# Mutations in a minibinder against the chaperone Skp

The target was the bacterial molecular chaperone Skp.

Target sequence: MNKKVKFLTVGLAAFVIGFAANNFAMSDVPANYKVAVVDIPQVVSSSAQVKNLKKEQQAKADELVKFVEKARKDVAAVSDETKKKDLETKYTKELQTKKEKMEKEYLTKLSAIDDNISKTVETQAKEGGYNLVLAKGVVLHGGEDITQAVIKALK

Starting binder sequence: NKIIRTIVEQMKPELEEKIDKIIKRLKKLGNKEDTETLKELKEEAKFALEDPVQGFFLLAVLNAQLKEIEKRNA

A model of the two together, with the target as the first chain:
């Protein structure tokens, strides 16, 4: 077990005792209850994983350009209408397969990016002692903005 | 899934800009046949921008068409 995790757990158990006269409910909100906010659009726009996803998708699109160019050239070289249709059908199927593979890879990487950002936010919240983290876009006012800490901690 | 939606929302404008640039170039270079092909591609573009993967796929088709026209005009 990680020593830093153990220390964070012990630290959270050391909430300061606060007293209220005249029947206030001291257990409703701890004296040191901390709320953070994270600007998700800013985190996403700064993510190297998102930038890499865009680059990979563009590179796959560039490879598809070459495939389409070859397919059109091959089809144009066939004079028999039946053979031309057969070739078009073959290339259309190959193109659909390439599209499906591209979609699967894209969705897998989106999920991985979501996991990485979510874990980074959780880690920063724990290290900073925050009890709740909200998306900045749903908050009119308040909360400690930890967006830059999250950005710096992203791989 | 707010993170995923944000990623998708930030990609769409970039893809739309790239697609719009290619369509403008196709209009400038195209002949009558290219104009009919472009009409078909513009209809597909309306639907392709709903999903970034569809947008990248359309981008490839448009680039291939542009390269074909540039080759003929060279």
């Amino acid at each position: 077990m990680n020593k830093k995790v153990k220390f964070l757990t012990v630290g959270l158990a050391a909430f300061v005792i606060g007293f209220a006269a005249n029947n206030f409910a001291m257990s409703d909100v701890p004296a040191n209850y901390k709320v953070a906010v994270v600007d998700i659009p800013q985190v996403v726009s700064s993510s190297a994983q998102v930038k890499n996803l865009k680059k990979e998708q563009q590179a796959k699109a560039d490879e598809l350009v070459k495939f389409v160019e070859k397919a059109r050239k091959d089809v144009a070289a066939v004079s028999d209408e039946t053979k031309k249709k057969d070739l078009e059908t073959k290339y259309t199927k190959e193109l659909q397969t390439k599209k499906e593979k591209m979609e699967k890879e894209y969705l897998t990487k989106l999920s991985a990016i979501d996991d990485n950002i979510s874990k980074t936010v959780e880690t920063q919240a724990k290290e900073g002692g925050y009890n709740l983290v909200l998306a900045k876009g749903v908050v009119l006012h308040g909360g400690e903005d930890i967006t830059q800490a999250v950005i710096k901690a992203l791989k | 899934n707010k993170i995923i939606r944000t990623i998708v929302e930030q990609m769409k404008p970039e893809l739309e800009e790239k697609i719009d640039k290619i369509i403008k170039r196709l209009k400038k270079l195209g002949n009558k046949e290219d104009t009919e092909t472009l009409k078909e591609l513009k209809e597909e573009a309306k639907f392709a921008l709903e999903d970034p993967v569809q947008g990248f796929f359309l981008l490839a088709v448009l680039n291939a068409q542009l390269k074909e026209i540039e080759k003929r005009n060279a």

All structures and outcomes described here were predicted, and none was measured.

## Step 1: Q10->M

The Q10->M variant was predicted to bind more weakly than the starting design, the first baseline. In the binder's first helix, Q10 had touched target V44 and hydrogen-bonded to the backbone of target P41. Methionine lay against target V44 and S45 but could not supply that bond, a likely reason for the decline.

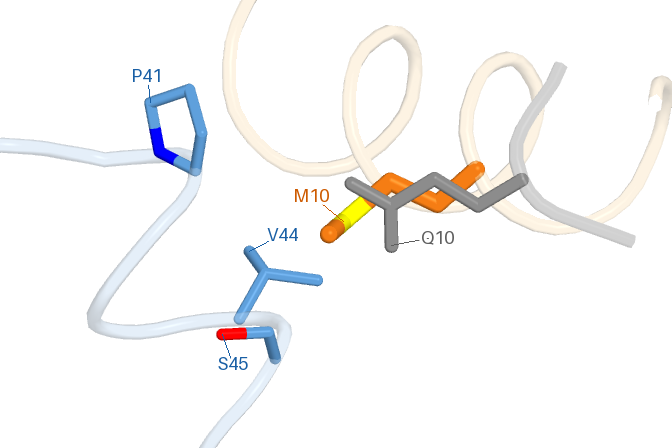
Q10->M, with the old side chain in gray, the new one in orange and target P41, V44 and S45 in blue. Here and below, any dashes link polar atoms that lie close in one sampled model; the text counts only contacts that most of the models share.

## Step 2: I4->W

For predicted binding, I4->W was strongly detrimental. In helix 1, I4 had rested against target D114. Tryptophan kept that contact, reached target L110 and added a backbone hydrogen bond with D114, while binder Q54 lost its bond to target E103. The local gains left the size of the penalty unexplained.

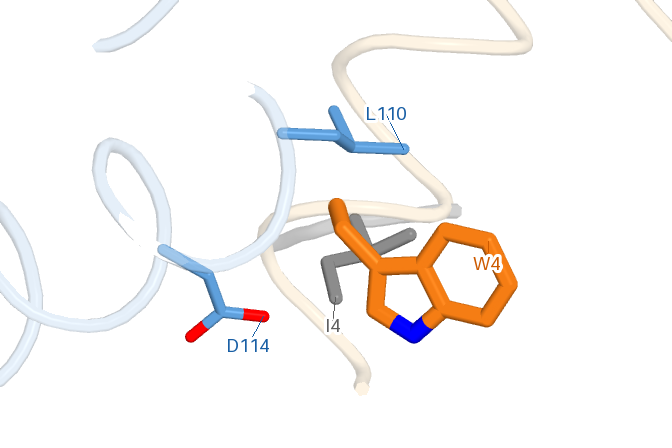
I4->W beside target L110 and D114.

## Step 3: Q65->I

Predicted affinity after Q65->I was essentially unaltered. In helix 3, Q65 had hydrogen-bonded to target R72, whereas isoleucine found no lasting partner. The bond therefore seemed to contribute little. The baseline kept Q65.

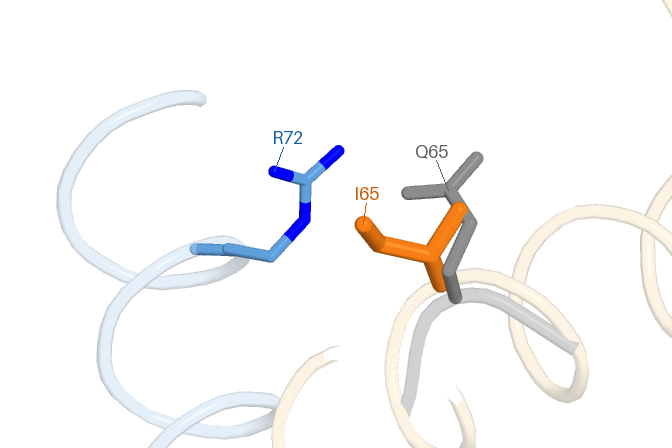
Q65->I beside target R72.

## Step 4: T6->I

The T6->I variant was modelled as a weaker binder than the baseline. Both side chains met target I40, P41 and V44 from helix 1, but binder K2, M11 and E14 lost contacts in the variant. The larger, nonpolar residue may have disturbed the seating of the helix.

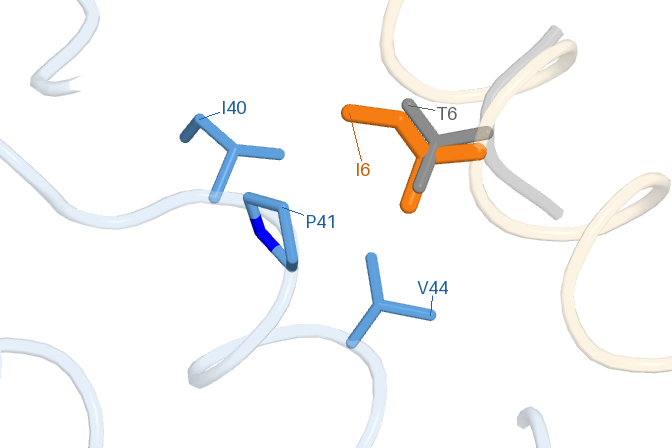
T6->I with target I40, P41 and V44.

## Step 5: I4->Y

For computed binding, I4->Y was highly damaging. Isoleucine had contacted target D114, but the tyrosine variant could not be placed reliably on Skp. Together with step 2, this suggested that the site suited an aliphatic side chain better than a bulky aromatic ring.

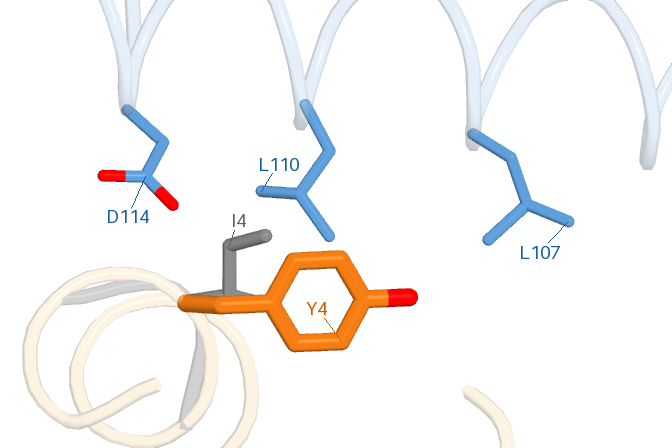
I4->Y near target L107, L110 and D114.

## Step 6: M11->W

Expected affinity was compromised by M11->W. In helix 1, M11 had nestled against target L53, K54 and Y106. Tryptophan added target V50 to these, but binder I7, E14 and K18 lost contacts with target I113, K54 and Q58, respectively. The rigid ring perhaps fitted only at its neighbours' expense.

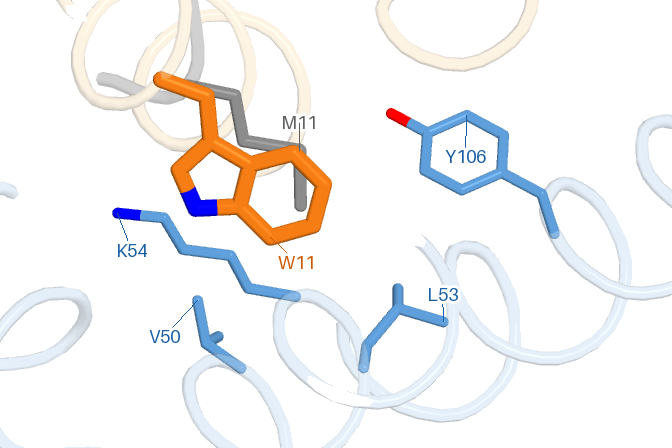
M11->W among target V50, L53, K54 and Y106.

## Step 7: V53->P

The V53->P variant was predicted to bind more strongly and became the baseline. Near the start of helix 3, valine had touched target M102, E103 and Y106. Proline kept the latter two, and binder F56 gained target A61. Proline restricts the backbone and is often tolerated in a helix's first turn, so it may have steadied this end.

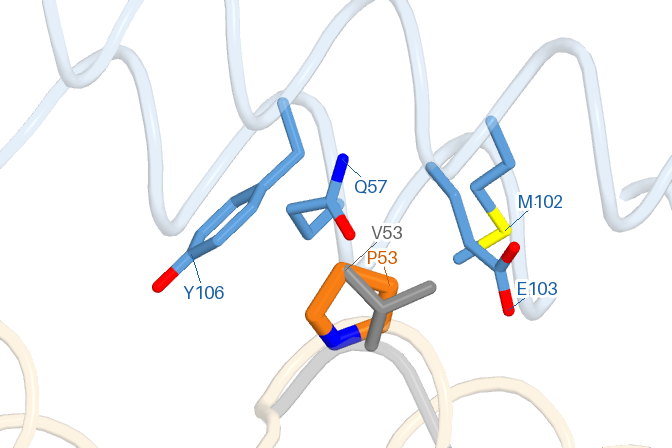
V53->P with target Q57, M102, E103 and Y106.

## Step 8: L59->K

For modelled binding, L59->K was severely detrimental. In helix 3, L59 had only grazed target Q58, and the lysine variant gave no dependable bound arrangement. So slight a contact could not explain the loss, though leucine may have supported the binder's own fold.

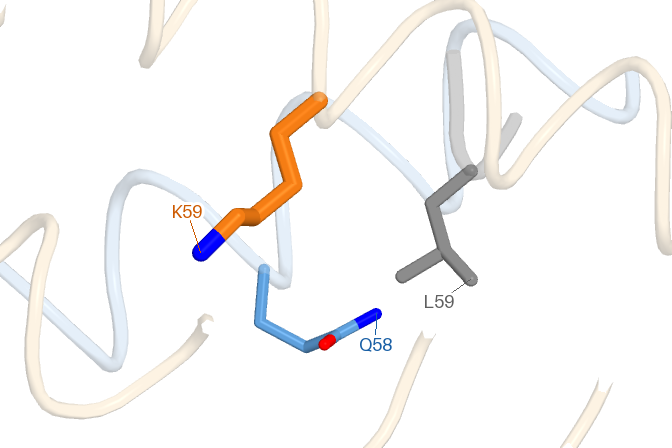
L59->K near target Q58, with the variant laid onto the baseline's pose.

## Step 9: T6->N

Computed affinity stayed about the same with T6->N, which was not carried forward. Asparagine preserved the contacts with target I40, P41 and V44, and binder Q10 gained target S45. Alongside step 4, this suggested that a small polar residue suited position 6 despite its nonpolar partners.

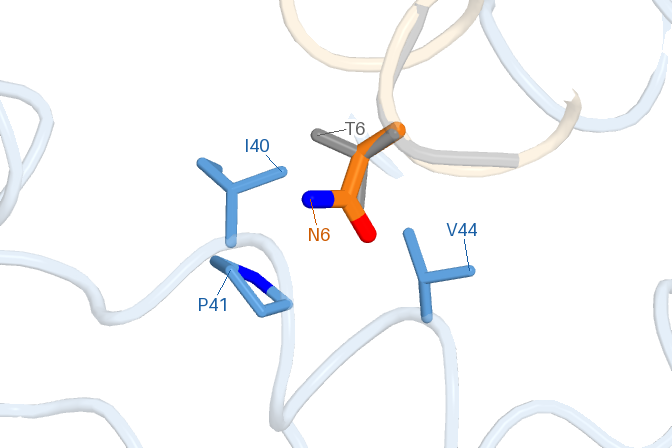
T6->N with target I40, P41 and V44.

## Step 10: N1->K

The N1->K variant was a weaker predicted binder than the baseline. In the loop before helix 1, N1 had hydrogen-bonded to target D114. Lysine hardly reached that aspartate despite its opposite charge, and binder Q54 lost its bonds to target K99 and E103. The missing hydrogen bonds plausibly accounted for the decline.

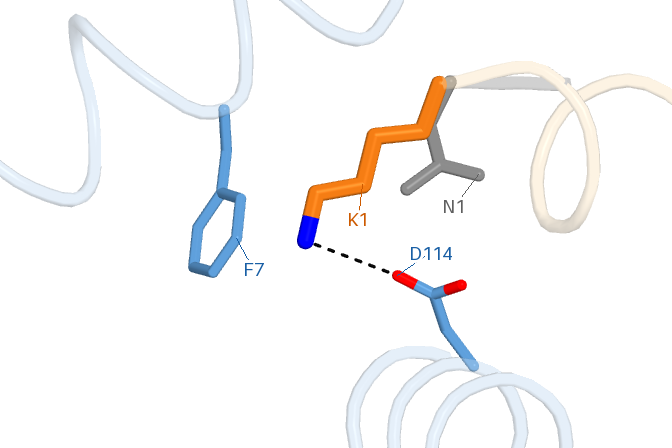
N1->K with target F7 and D114.

## Step 11: I3->T

For predicted binding, I3->T was detrimental. From helix 1, I3 had lain against target I40, D114 and I117, whereas threonine retained only D114. The smaller, more polar side chain probably sacrificed useful hydrophobic contact with the target isoleucines.

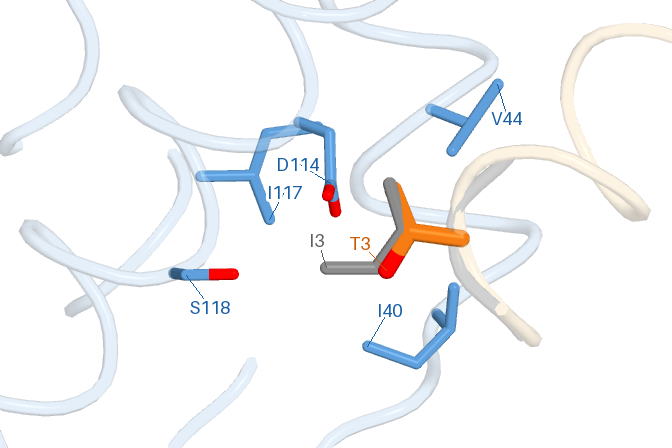
I3->T near target I40, V44, D114, I117 and S118.

## Step 12: P52->F

Modelled affinity was badly compromised by P52->F. At the start of helix 3, P52 had leaned on target Y106, but the variant's position on Skp was uncertain. Phenylalanine may have been too bulky, or the backbone may have needed proline's constraint.

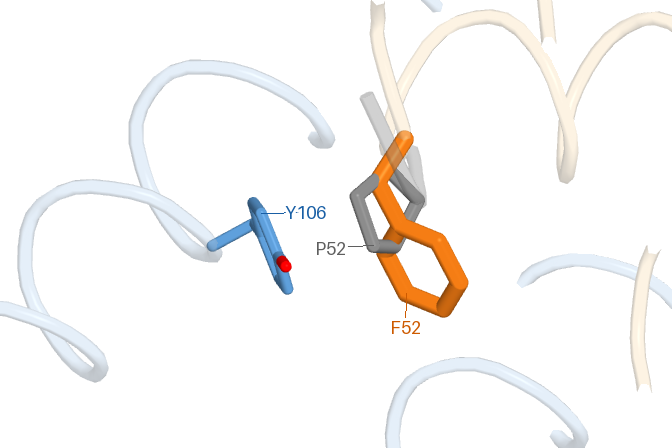
P52->F beside target Y106.

## Step 13: F56->H

The F56->H variant was computed to bind more weakly than the baseline. In helix 3, F56 had touched target Q57, Q58, A61 and M102. Histidine lost Q58, and binder A60 traded target A61 for V65. The smaller, more polar ring presumably filled this partly hydrophobic site less well.

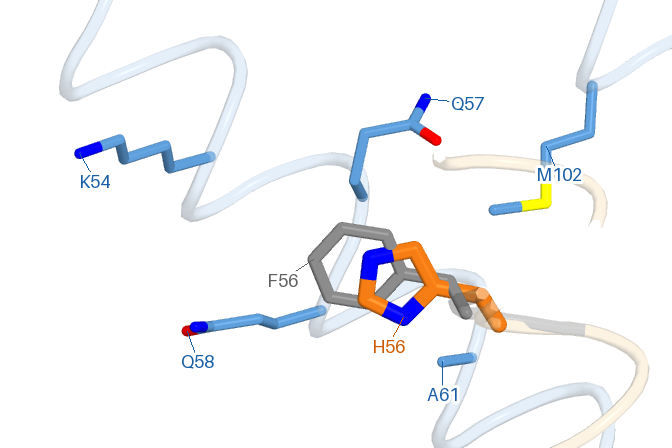
F56->H among target K54, Q57, Q58, A61 and M102.

## Step 14: Q65->R

For expected binding, Q65->R was very harmful. In this baseline Q65 only brushed target R72, and the variant yielded no trustworthy complex. Since isoleucine had been tolerated, repulsion between the arginines seemed a likelier cause than the loss of glutamine.

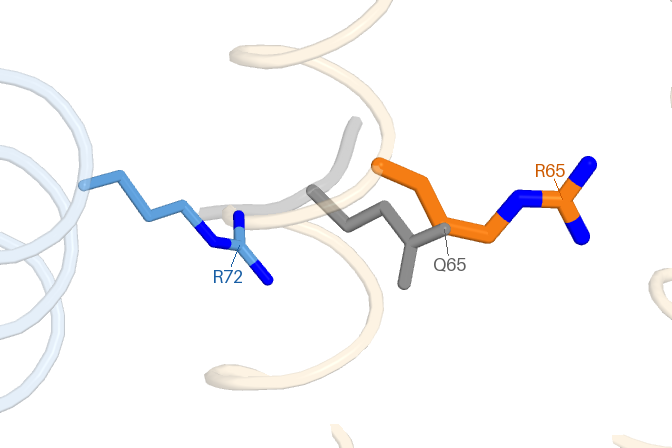
Q65->R near target R72, with the variant superimposed on the baseline's pose.

## Step 15: I4->W

Predicted affinity fell sharply when I4->W was tried on the baseline containing P53. Here I4 had contacted target L110 and D114, and the variant could not be positioned with certainty. The agreement with steps 2 and 5 strengthened the case against large rings at this site.

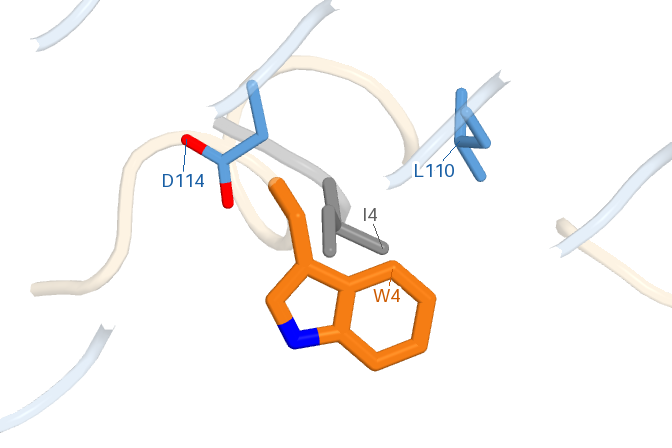
I4->W with target L110 and D114.

## Step 16: F57->Q

The F57->Q variant was a stronger predicted binder and became the baseline. In helix 3, F57 had touched target L64, L95 and K99; glutamine exchanged L95 for target M102. Binder F56 gained target K54, while binder I3, K18 and P53 lost contacts. A flexible polar residue may have suited the neighbourhood of target K99, although the contacts alone did not explain the gain.

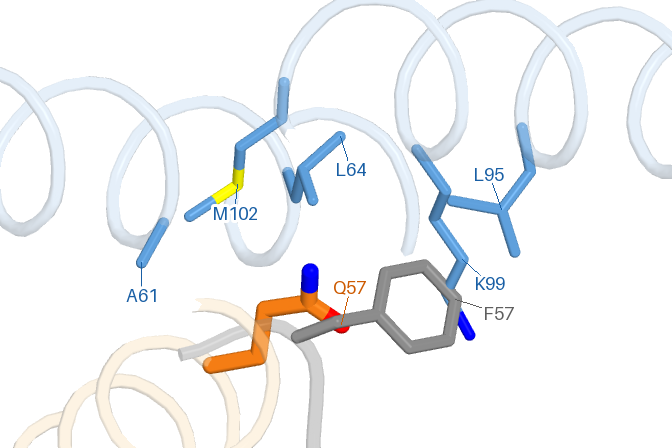
F57->Q among target A61, L64, L95, K99 and M102.

## Step 17: A60->L

For modelled binding, A60->L was beneficial, and it joined the baseline. In helix 3, alanine had touched target A61. Leucine instead lay along target Q57 and Q58, with a backbone hydrogen bond involving Q58.

The binder also shifted on Skp. Its I3 gained target V44 and I113, and its P53 formed a backbone hydrogen bond with target Y106. Binder N1 and I4 left target D114, and binder K2 left target A135. The benefit may thus have reflected both the larger nonpolar side chain and the new seating.

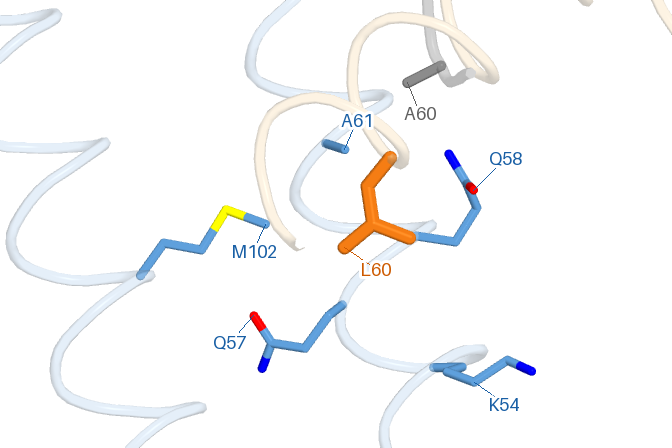
A60->L near target Q57, Q58 and A61, with the old binder laid onto the new pose.

## Step 18: L60->Q

Computed affinity was severely compromised by L60->Q. Leucine had rested on target Q57 and Q58, but no reliable placement emerged with glutamine. As the two residues are similar in size, nonpolar character probably mattered, perhaps for covering the methylene groups of the target glutamines.

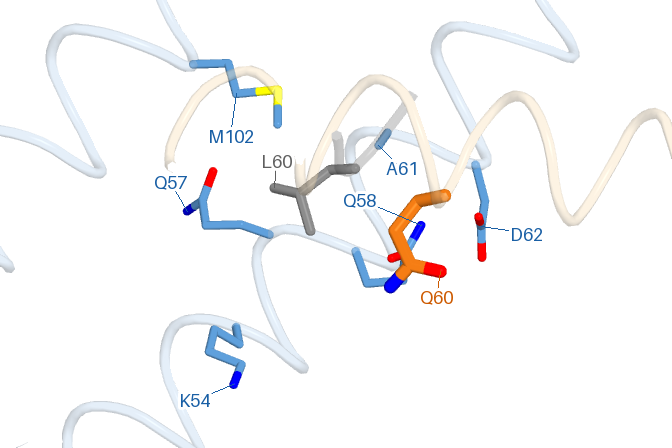
L60->Q near target Q57, Q58 and A61, with the variant overlaid on the baseline's pose.

## Step 19: Q54->G

The Q54->G variant was about equal to the baseline in predicted binding and was not retained. In helix 3, Q54 had hydrogen-bonded to target E103, whereas glycine made only marginal contact with target E103 and Y106. That bond appeared dispensable.

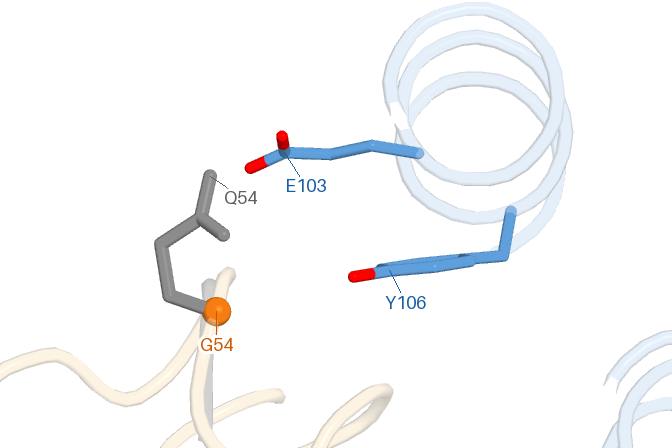
Q54->G beside target E103 and Y106.

## The final design and what the predictions favored

The best design combined V53->P, F57->Q and A60->L. It was predicted to bind far better than the starting design, and its interface was modelled with confidence.

Final binder sequence: NKIIRTIVEQMKPELEEKIDKIIKRLKKLGNKEDTETLKELKEEAKFALEDPPQGFQLLLVLNAQLKEIEKRNA

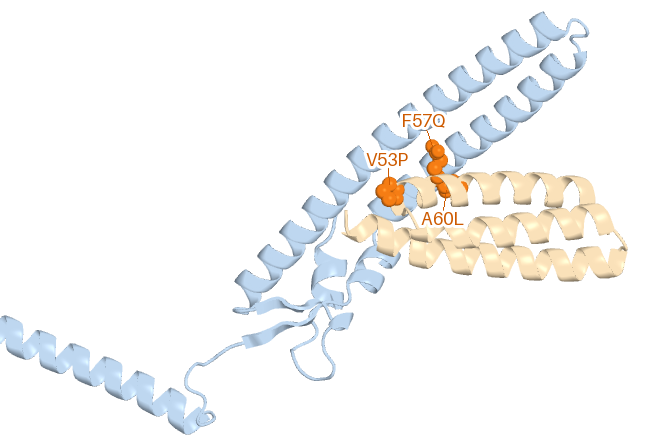
The final complex, with Skp in pale blue, the binder in pale orange and the side chains that differ from the start as orange spheres.

Two binder helices carried the interface. On helix 1, the predictions favored isoleucine at positions 3 and 4, facing target V44, L110 and I113, and a small polar residue at 6. They also favored glutamine at 10, bonded to the backbone of target P41, and flexible methionine at 11, against target K54. Binder I7 touched target V44 and V50 but was never varied.

On helix 3, the predictions favored prolines at 52 and 53 and phenylalanine at 56, with the last two meeting target Y106. They preferred glutamine at 57, finally bonded to the backbone of target K99, and leucine at 60, against target Q57 and Q58. Side-chain hydrogen bonds from binder positions 54 and 65 seemed optional.

The predictions weighed most heavily against aromatic rings at binder positions 4 and 52, positive charge at 59 and 65, and glutamine in place of L60. Smaller penalties argued against lysine at 1, threonine at 3, isoleucine at 6, methionine at 10, tryptophan at 11 and histidine at 56.